Engineer: The target is a bacterial polymerase beta nucleotidyltransferase domain-containing protein.

Target sequence: MKNIEDLKRFLISTFPEEEIILFGSRARGDASQHSDIDVAIRGKEKLKRALAEARFVIEESRLPYKVDLVDLSQAPYLETVIEKEGVVWH

Starting nanobody, numbered sequentially along its chain: QVQLQESGGGLVQPGGSLRLSCAASGSISGFDLMGWYRQVPGKERELVATIARSGRTLFADSARGRFTISRGNAKNTVYLQMNNLKPEDTAVYYCWSLEFGEGFTNTWGQGTQVTVSS

A model of the two together, with the target as the first chain:
Amino acid sequence: MKNIEDLKRFLISTFPEEEIILFGSRARGDASQHSDIDVAIRGKEKLKRALAEARFVIEESRLPYKVDLVDLSQAPYLETVIEKEGVVWH
Amino acid sequence: QVQLQESGGGLVQPGGSLRLSCAASGSISGFDLMGWYRQVPGKERELVATIARSGRTLFADSARGRFTISRGNAKNTVYLQMNNLKPEDTAVYYCWSLEFGEGFTNTWGQGTQVTVSS
């Protein structure tokens, strides 16, 4: 896994029934080359286990970005941010 | 191209032990991650344990302390040692592998039945 497109494909395969939304500087278009990748997952069920697995894979992949995966059900304050700037990946 | 074959499943009494093996074959130079999932009929498949090329491991809470995961000398085999087995460990156990390349490739085995019963 080398780039953001690989990350996107991985997350879609991992969360096939959940919405996947990019937010933060990369969604706004003001990211630097090394900016974090902020991704929100919106699902109907608890995602704690699946997120832990995804984070483990991302860490082992040696992707040269810091990835912040957020379960929106546990961060409802981000819904306004997602509505304004979110880029839907899935 | 990669194929995974599980073995070592079977019937065991509560408190017993089993060792599952997974052999990878085909066009493979090694795996980046390899591990085990299990599925009880009517439920979603869940992680049991995974091991990375780095040697780092991840365990489900239900497996931690009772199960261990290791790699074979040939790097194409993974073992799951299951100790102190309980009836709730009864499931079909699937080997899983992930290779990073131009993206990633998941491969799943066919599954092996583990039954823990008196």

Analyst: All structures and binding effects here, however plausible, are computed rather than measured.

Engineer: Does mutating the nanobody with L33→G/R56→Y make it bind the target better?

Analyst: No, predicted binding is far worse. In the parent sequence, L33 in CDR1 rests against target F56 and V57, while R56 in CDR2 lies on target F56 and forms salt bridges with E59 and E60. Glycine removes a hydrophobic side chain and tyrosine removes a charge. The variant has no reliable pose, and either loss could be responsible.

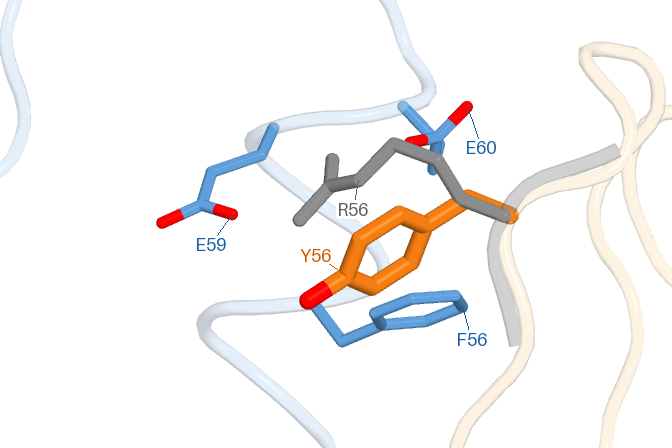
R56→Y laid onto the parent's pose near target F56, E59 and E60, with the old side chain gray, the new one orange and target residues blue. Here and below, any dashes link polar atoms that lie close in one sampled model; the discussion ignores those that don't recur across predictions.

Engineer: Would swapping the parent sequence for L98→R/F104→I, both in CDR3, improve our hit?

Analyst: No, it's a predicted setback. L98 sits against target V57, which arginine only grazes. F104 spans target R9, F10 and S13, whereas isoleucine keeps just F10. Binder R53 also ends up near target R62, a like charge. Thinner packing and repulsion may both contribute.

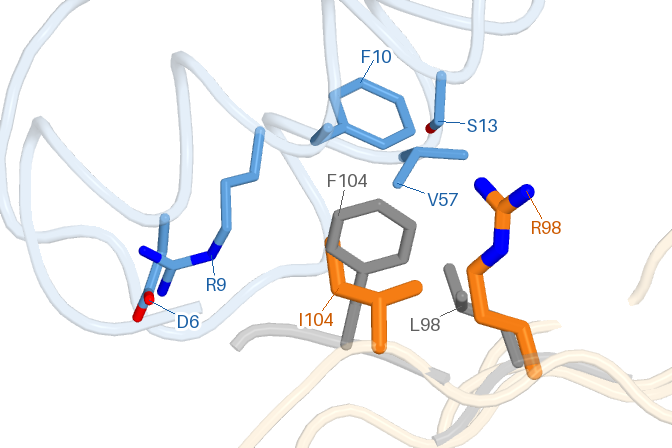
L98→R/F104→I with target D6, R9, F10, S13 and V57.

Engineer: How does S54→D/F104→Y stack up against the parent sequence?

Analyst: Far behind in predicted binding, with no dependable pose. S54 in CDR2 hydrogen-bonds to target E60, so aspartate would plausibly be repelled there. Tyrosine adds a hydroxyl to the ring beside target F10, but the two effects can't be separated.

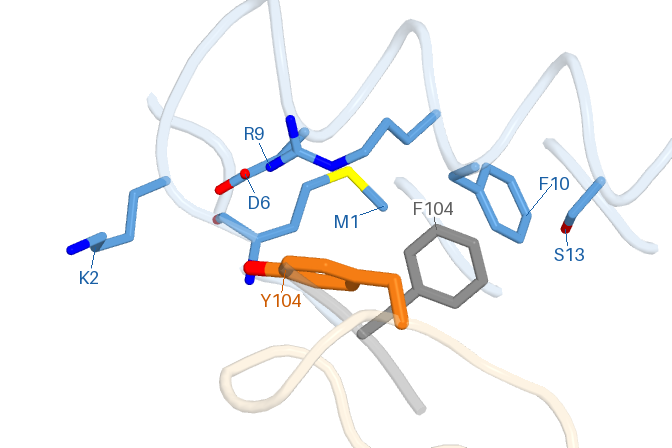
F104→Y laid onto the parent's pose near target M1, K2, D6, R9, F10 and S13.

Engineer: Is L33→A/G103→D a stronger binder than the parent sequence, or a weaker one?

Analyst: A much weaker one, by prediction, and its placement is uncertain. Alanine shortens the side chain covering target F56 and V57. G103 in CDR3 only brushes target M1, D6 and R9, and aspartate would add charge and restrict the loop. As in the first round, shrinking position 33 is a suspect.

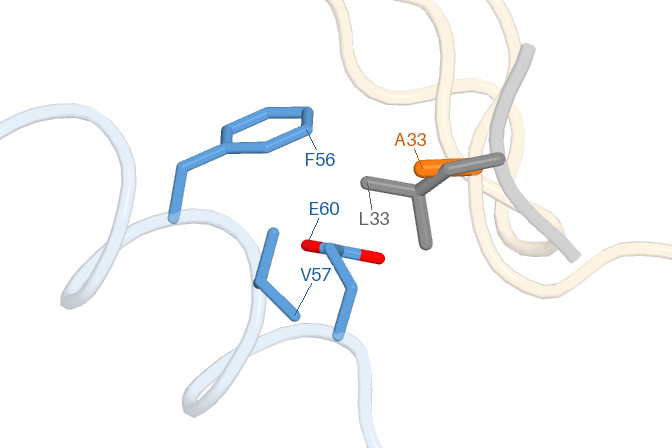
L33→A with target F56, V57 and E60.

Engineer: Does L33→I/T50→L/F104→V make the nanobody bind better?

Analyst: Yes, predicted binding goes up, and this becomes the parent sequence. I33 keeps target F56 and V57 and also reaches E60. In CDR2, leucine replaces polar threonine against target F56, which should suit an aromatic ring. V104 gives up target R9 and S13, keeps F10 and adds M1. Better hydrophobic fit is a reasonable reading, though no single mutation can take the credit.

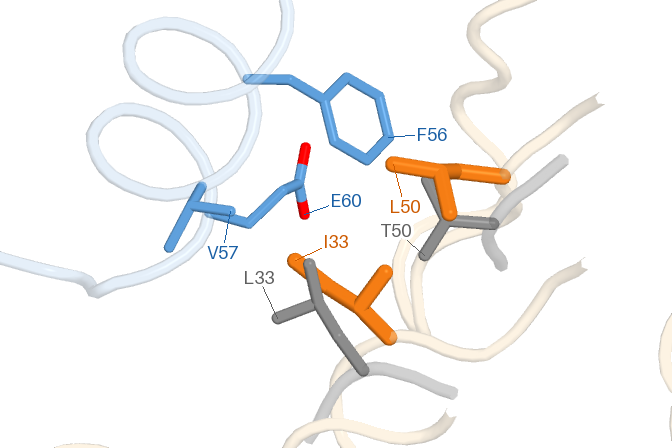
L33→I/T50→L with target F56, V57 and E60.

Engineer: Would moving to A52→F/R56→D/L58→F, all in CDR2, be an improvement?

Analyst: No, it's a large predicted setback, without a trustworthy pose. Binder A52 nestles against target F56 and E60, and binder L58 against target E53 and F56, so two new rings may crowd that helix. Aspartate also puts a negative charge where R56 pairs with target E59 and E60.

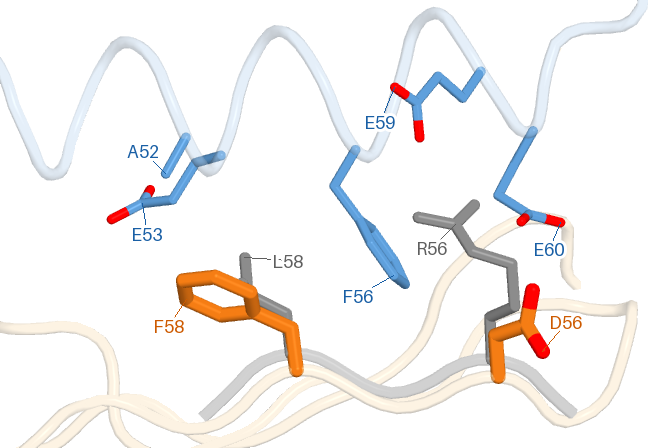
R56→D/L58→F laid onto the parent's pose near target A52, E53, F56, E59 and E60.

Engineer: How does L98→F/G101→D compare with the parent sequence?

Analyst: It's predicted to fall behind. F98 retains target V57 and adds F10, while position 101 in CDR3 skims target M1 before and after. Binder F100 gains a backbone hydrogen bond with target M1, and binder V104 meets target D6. These added contacts don't explain the decline.

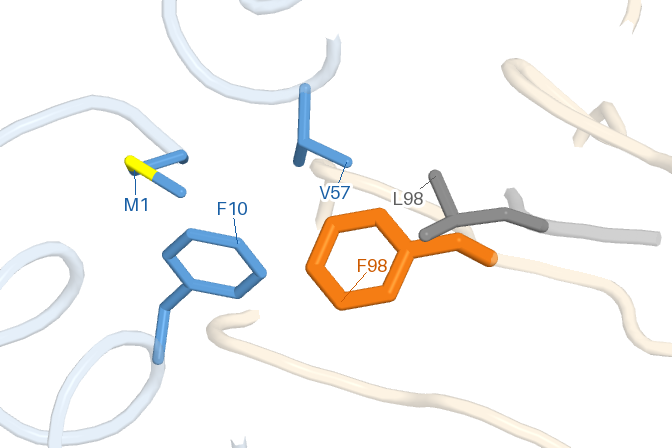
L98→F with target M1, F10 and V57.

Engineer: Which describes I33→S/L58→V/G101→Q, stronger or weaker than the parent sequence?

Analyst: Much weaker in the prediction, which finds no convincing pose. Serine is small and polar where I33 covers target F56, V57 and E60. Valine has less reach than L58 toward target E53 and F56, and glutamine replaces a flexible glycine near target M1. Stripping the cover from target F56 is a likely cause.

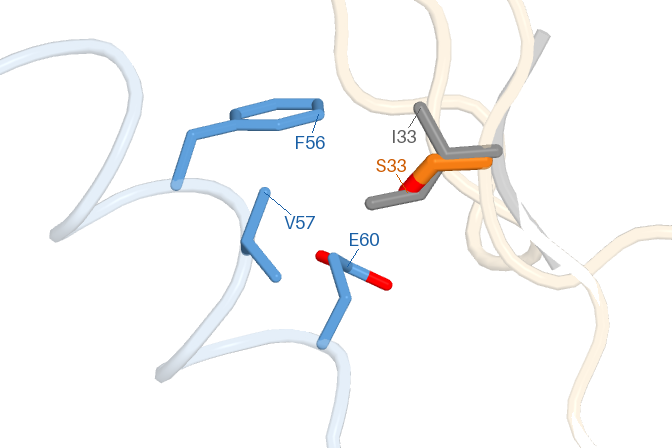
I33→S laid onto the parent's pose near target F56, V57 and E60.

Engineer: Does S54→G/L58→Y give better binding?

Analyst: No, the modelled binding is far worse. Glycine loses the serine's hydrogen bond to target E60 and makes no lasting contact. Y58 stays on target F56 but trades target E53 for target A52. Either the missing hydroxyl at 54 or the bulkier side chain at 58 could account for it.

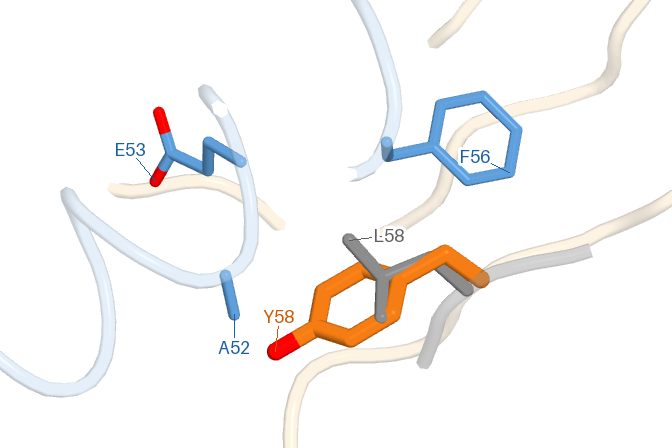
L58→Y with target A52, E53 and F56.

Engineer: Would replacing the parent sequence with F31→L/N106→R improve our hit?

Analyst: Yes, it's a predicted improvement, and both mutations carry forward. Position 31 in CDR1 makes no stable target contact with either side chain. N106 in CDR3 makes none either, but the longer arginine hydrogen-bonds to target S13 and T14. That extra reach is the visible explanation, although an indirect effect of L31 remains possible.

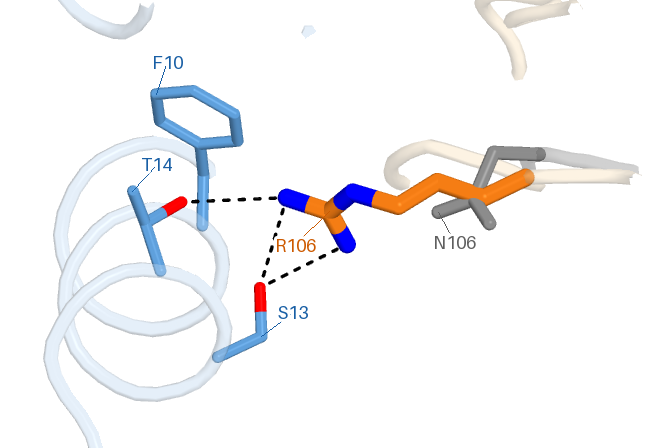
N106→R with target F10, S13 and T14.

Engineer: Where does L58→T/V104→L stand against the parent sequence?

Analyst: Far behind, as computed. Threonine still touches target F56 but lets go of E53, while position 104 contacts target F10 as either valine or leucine. The visible loss is at 58, where larger and smaller replacements have both appeared in poorer variants. Leucine's shape may matter there, though it never changes alone.

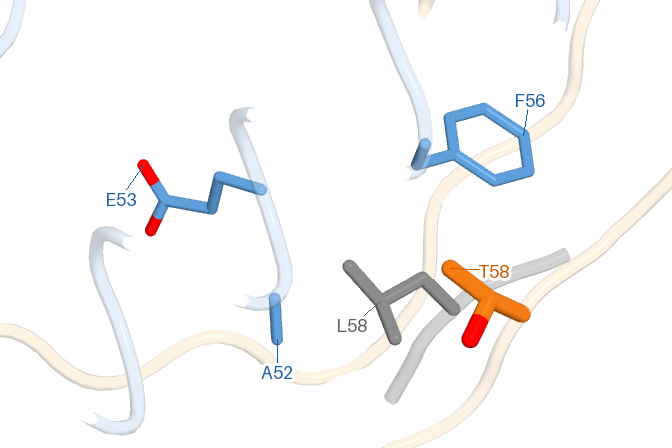
L58→T with target A52, E53 and F56.

Engineer: Is W96→F/L98→Y, in CDR3, a stronger or a weaker binder?

Analyst: Stronger by prediction, so it becomes the parent sequence. Y98 keeps the contact with target V57 and adds a hydrogen bond to target E53. W96 has no persistent target contact, and F96 just grazes target E53. Binder L50 now leans on that glutamate too. The earlier F98 variant lacks the hydroxyl, which suggests it helps, but the accompanying mutations differ.

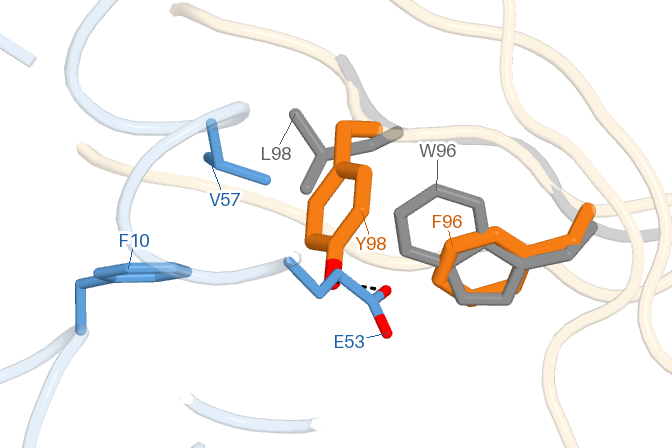
W96→F/L98→Y with target F10, E53 and V57.

Engineer: Does Y98→P/G103→H raise binding?

Analyst: No, predicted binding drops sharply. Proline stays against target V57 but cannot hydrogen-bond to E53, and neither glycine nor histidine at 103 holds a target contact. Binder L50 loses target E53, and binder F100 loses target V57 and E60. Target R62 gains a salt bridge with binder D32 but also sits near binder R53. Proline may be distorting CDR3.

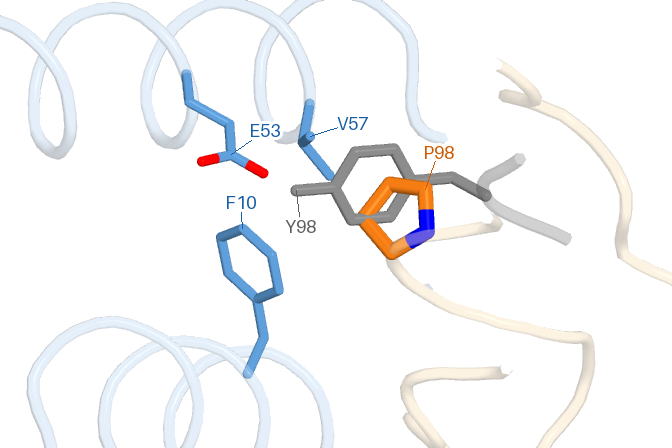
Y98→P with target F10, E53 and V57.

Engineer: Would we gain by switching to I33→A/L50→T?

Analyst: No, that's a major predicted setback. Alanine scarcely reaches target F56 and loses V57 and E60. Threonine, the original residue at 50, keeps target F56 but not E53. Binder L58 picks up target A52, while binder R106 loses target F10, S13 and T14. Less bulk at the center seems to unsettle the edge as well.

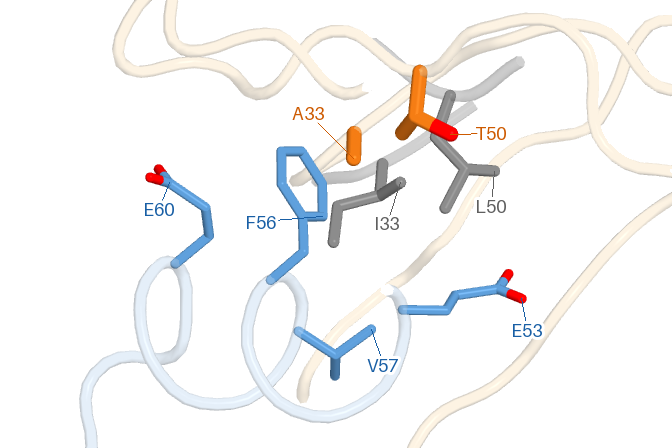
I33→A/L50→T with target E53, F56, V57 and E60.

Engineer: How does Y98→S/F100→Y measure up to the parent sequence?

Analyst: Behind it in predicted binding. Serine loses target E53 and V57, so a hydroxyl without the long ring seems insufficient. F100 in CDR3 lies across target V57, E60 and S61, whereas Y100 contacts F10 and V57 and makes a backbone hydrogen bond with M1. Binder E102 gains a backbone hydrogen bond to target R9, but binder I33, L50 and R106 lose target E60, E53 and F10, respectively.

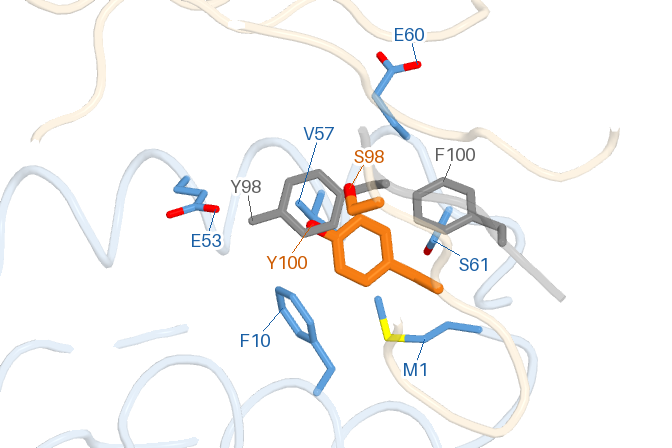
Y98→S/F100→Y with target M1, F10, E53, V57, E60 and S61.

Engineer: Is Y98→W/F100→K stronger or weaker than the parent sequence?

Analyst: It's expected to be far weaker. Tryptophan touches target M1 and V57 but drops the hydrogen bond to E53. Lysine keeps none of F100's contacts, despite a charge that might suit target E60. Binder I33 and L50 again lose target E60 and E53, and framework E46 loses its salt bridge with target R49. That patch appears to prefer a ring at 100.

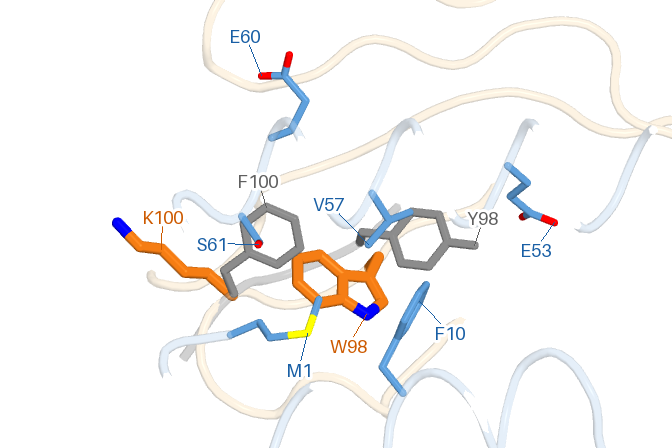
Y98→W/F100→K with target M1, F10, E53, V57, E60 and S61.

Engineer: Which design comes out best overall?

Analyst: The one carrying F31→L/L33→I/T50→L/W96→F/L98→Y/F104→V/N106→R. It is predicted to bind far better than the start, with a confidently modelled interface.

Its sequence is: QVQLQESGGGLVQPGGSLRLSCAASGSISGLDIMGWYRQVPGKERELVALIARSGRTLFADSARGRFTISRGNAKNTVYLQMNNLKPEDTAVYYCFSYEFGEGVTRTWGQGTQVTVSS

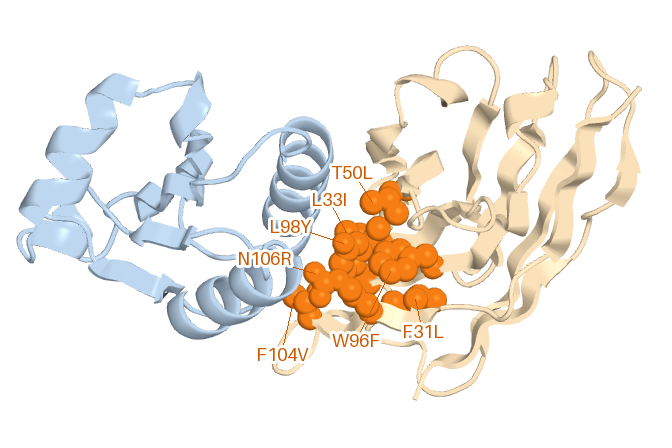
The whole final complex, with the target pale blue, the binder pale orange and side chains that differ from the start as orange spheres.

Engineer: What does this target want from a binder?

Analyst: The predictions favor hydrophobic cover over target F56 and V57, supplied by binder I33, L50, L58, Y98 and F100, with a small alanine at binder position 52. Around that core, they favor partners for the target's glutamates: binder Y98 and framework Y37 hydrogen-bond to target E53, while binder S54 and positively charged R56 engage target E60. Binder E46 pairs with target R49. On the neighboring helix, binder V104 rests on target F10, and the long R106 reaches target S13 and T14.

Because the mutations come in groups, the cautions are inferences. The predictions disfavor small residues at binder position 33, acids at 54 or 56, replacing L58, and giving up Y98's combination of ring and hydroxyl or F100's plain ring. Extra contacts at the rim do not guarantee better predicted binding, so they are best added with the core intact.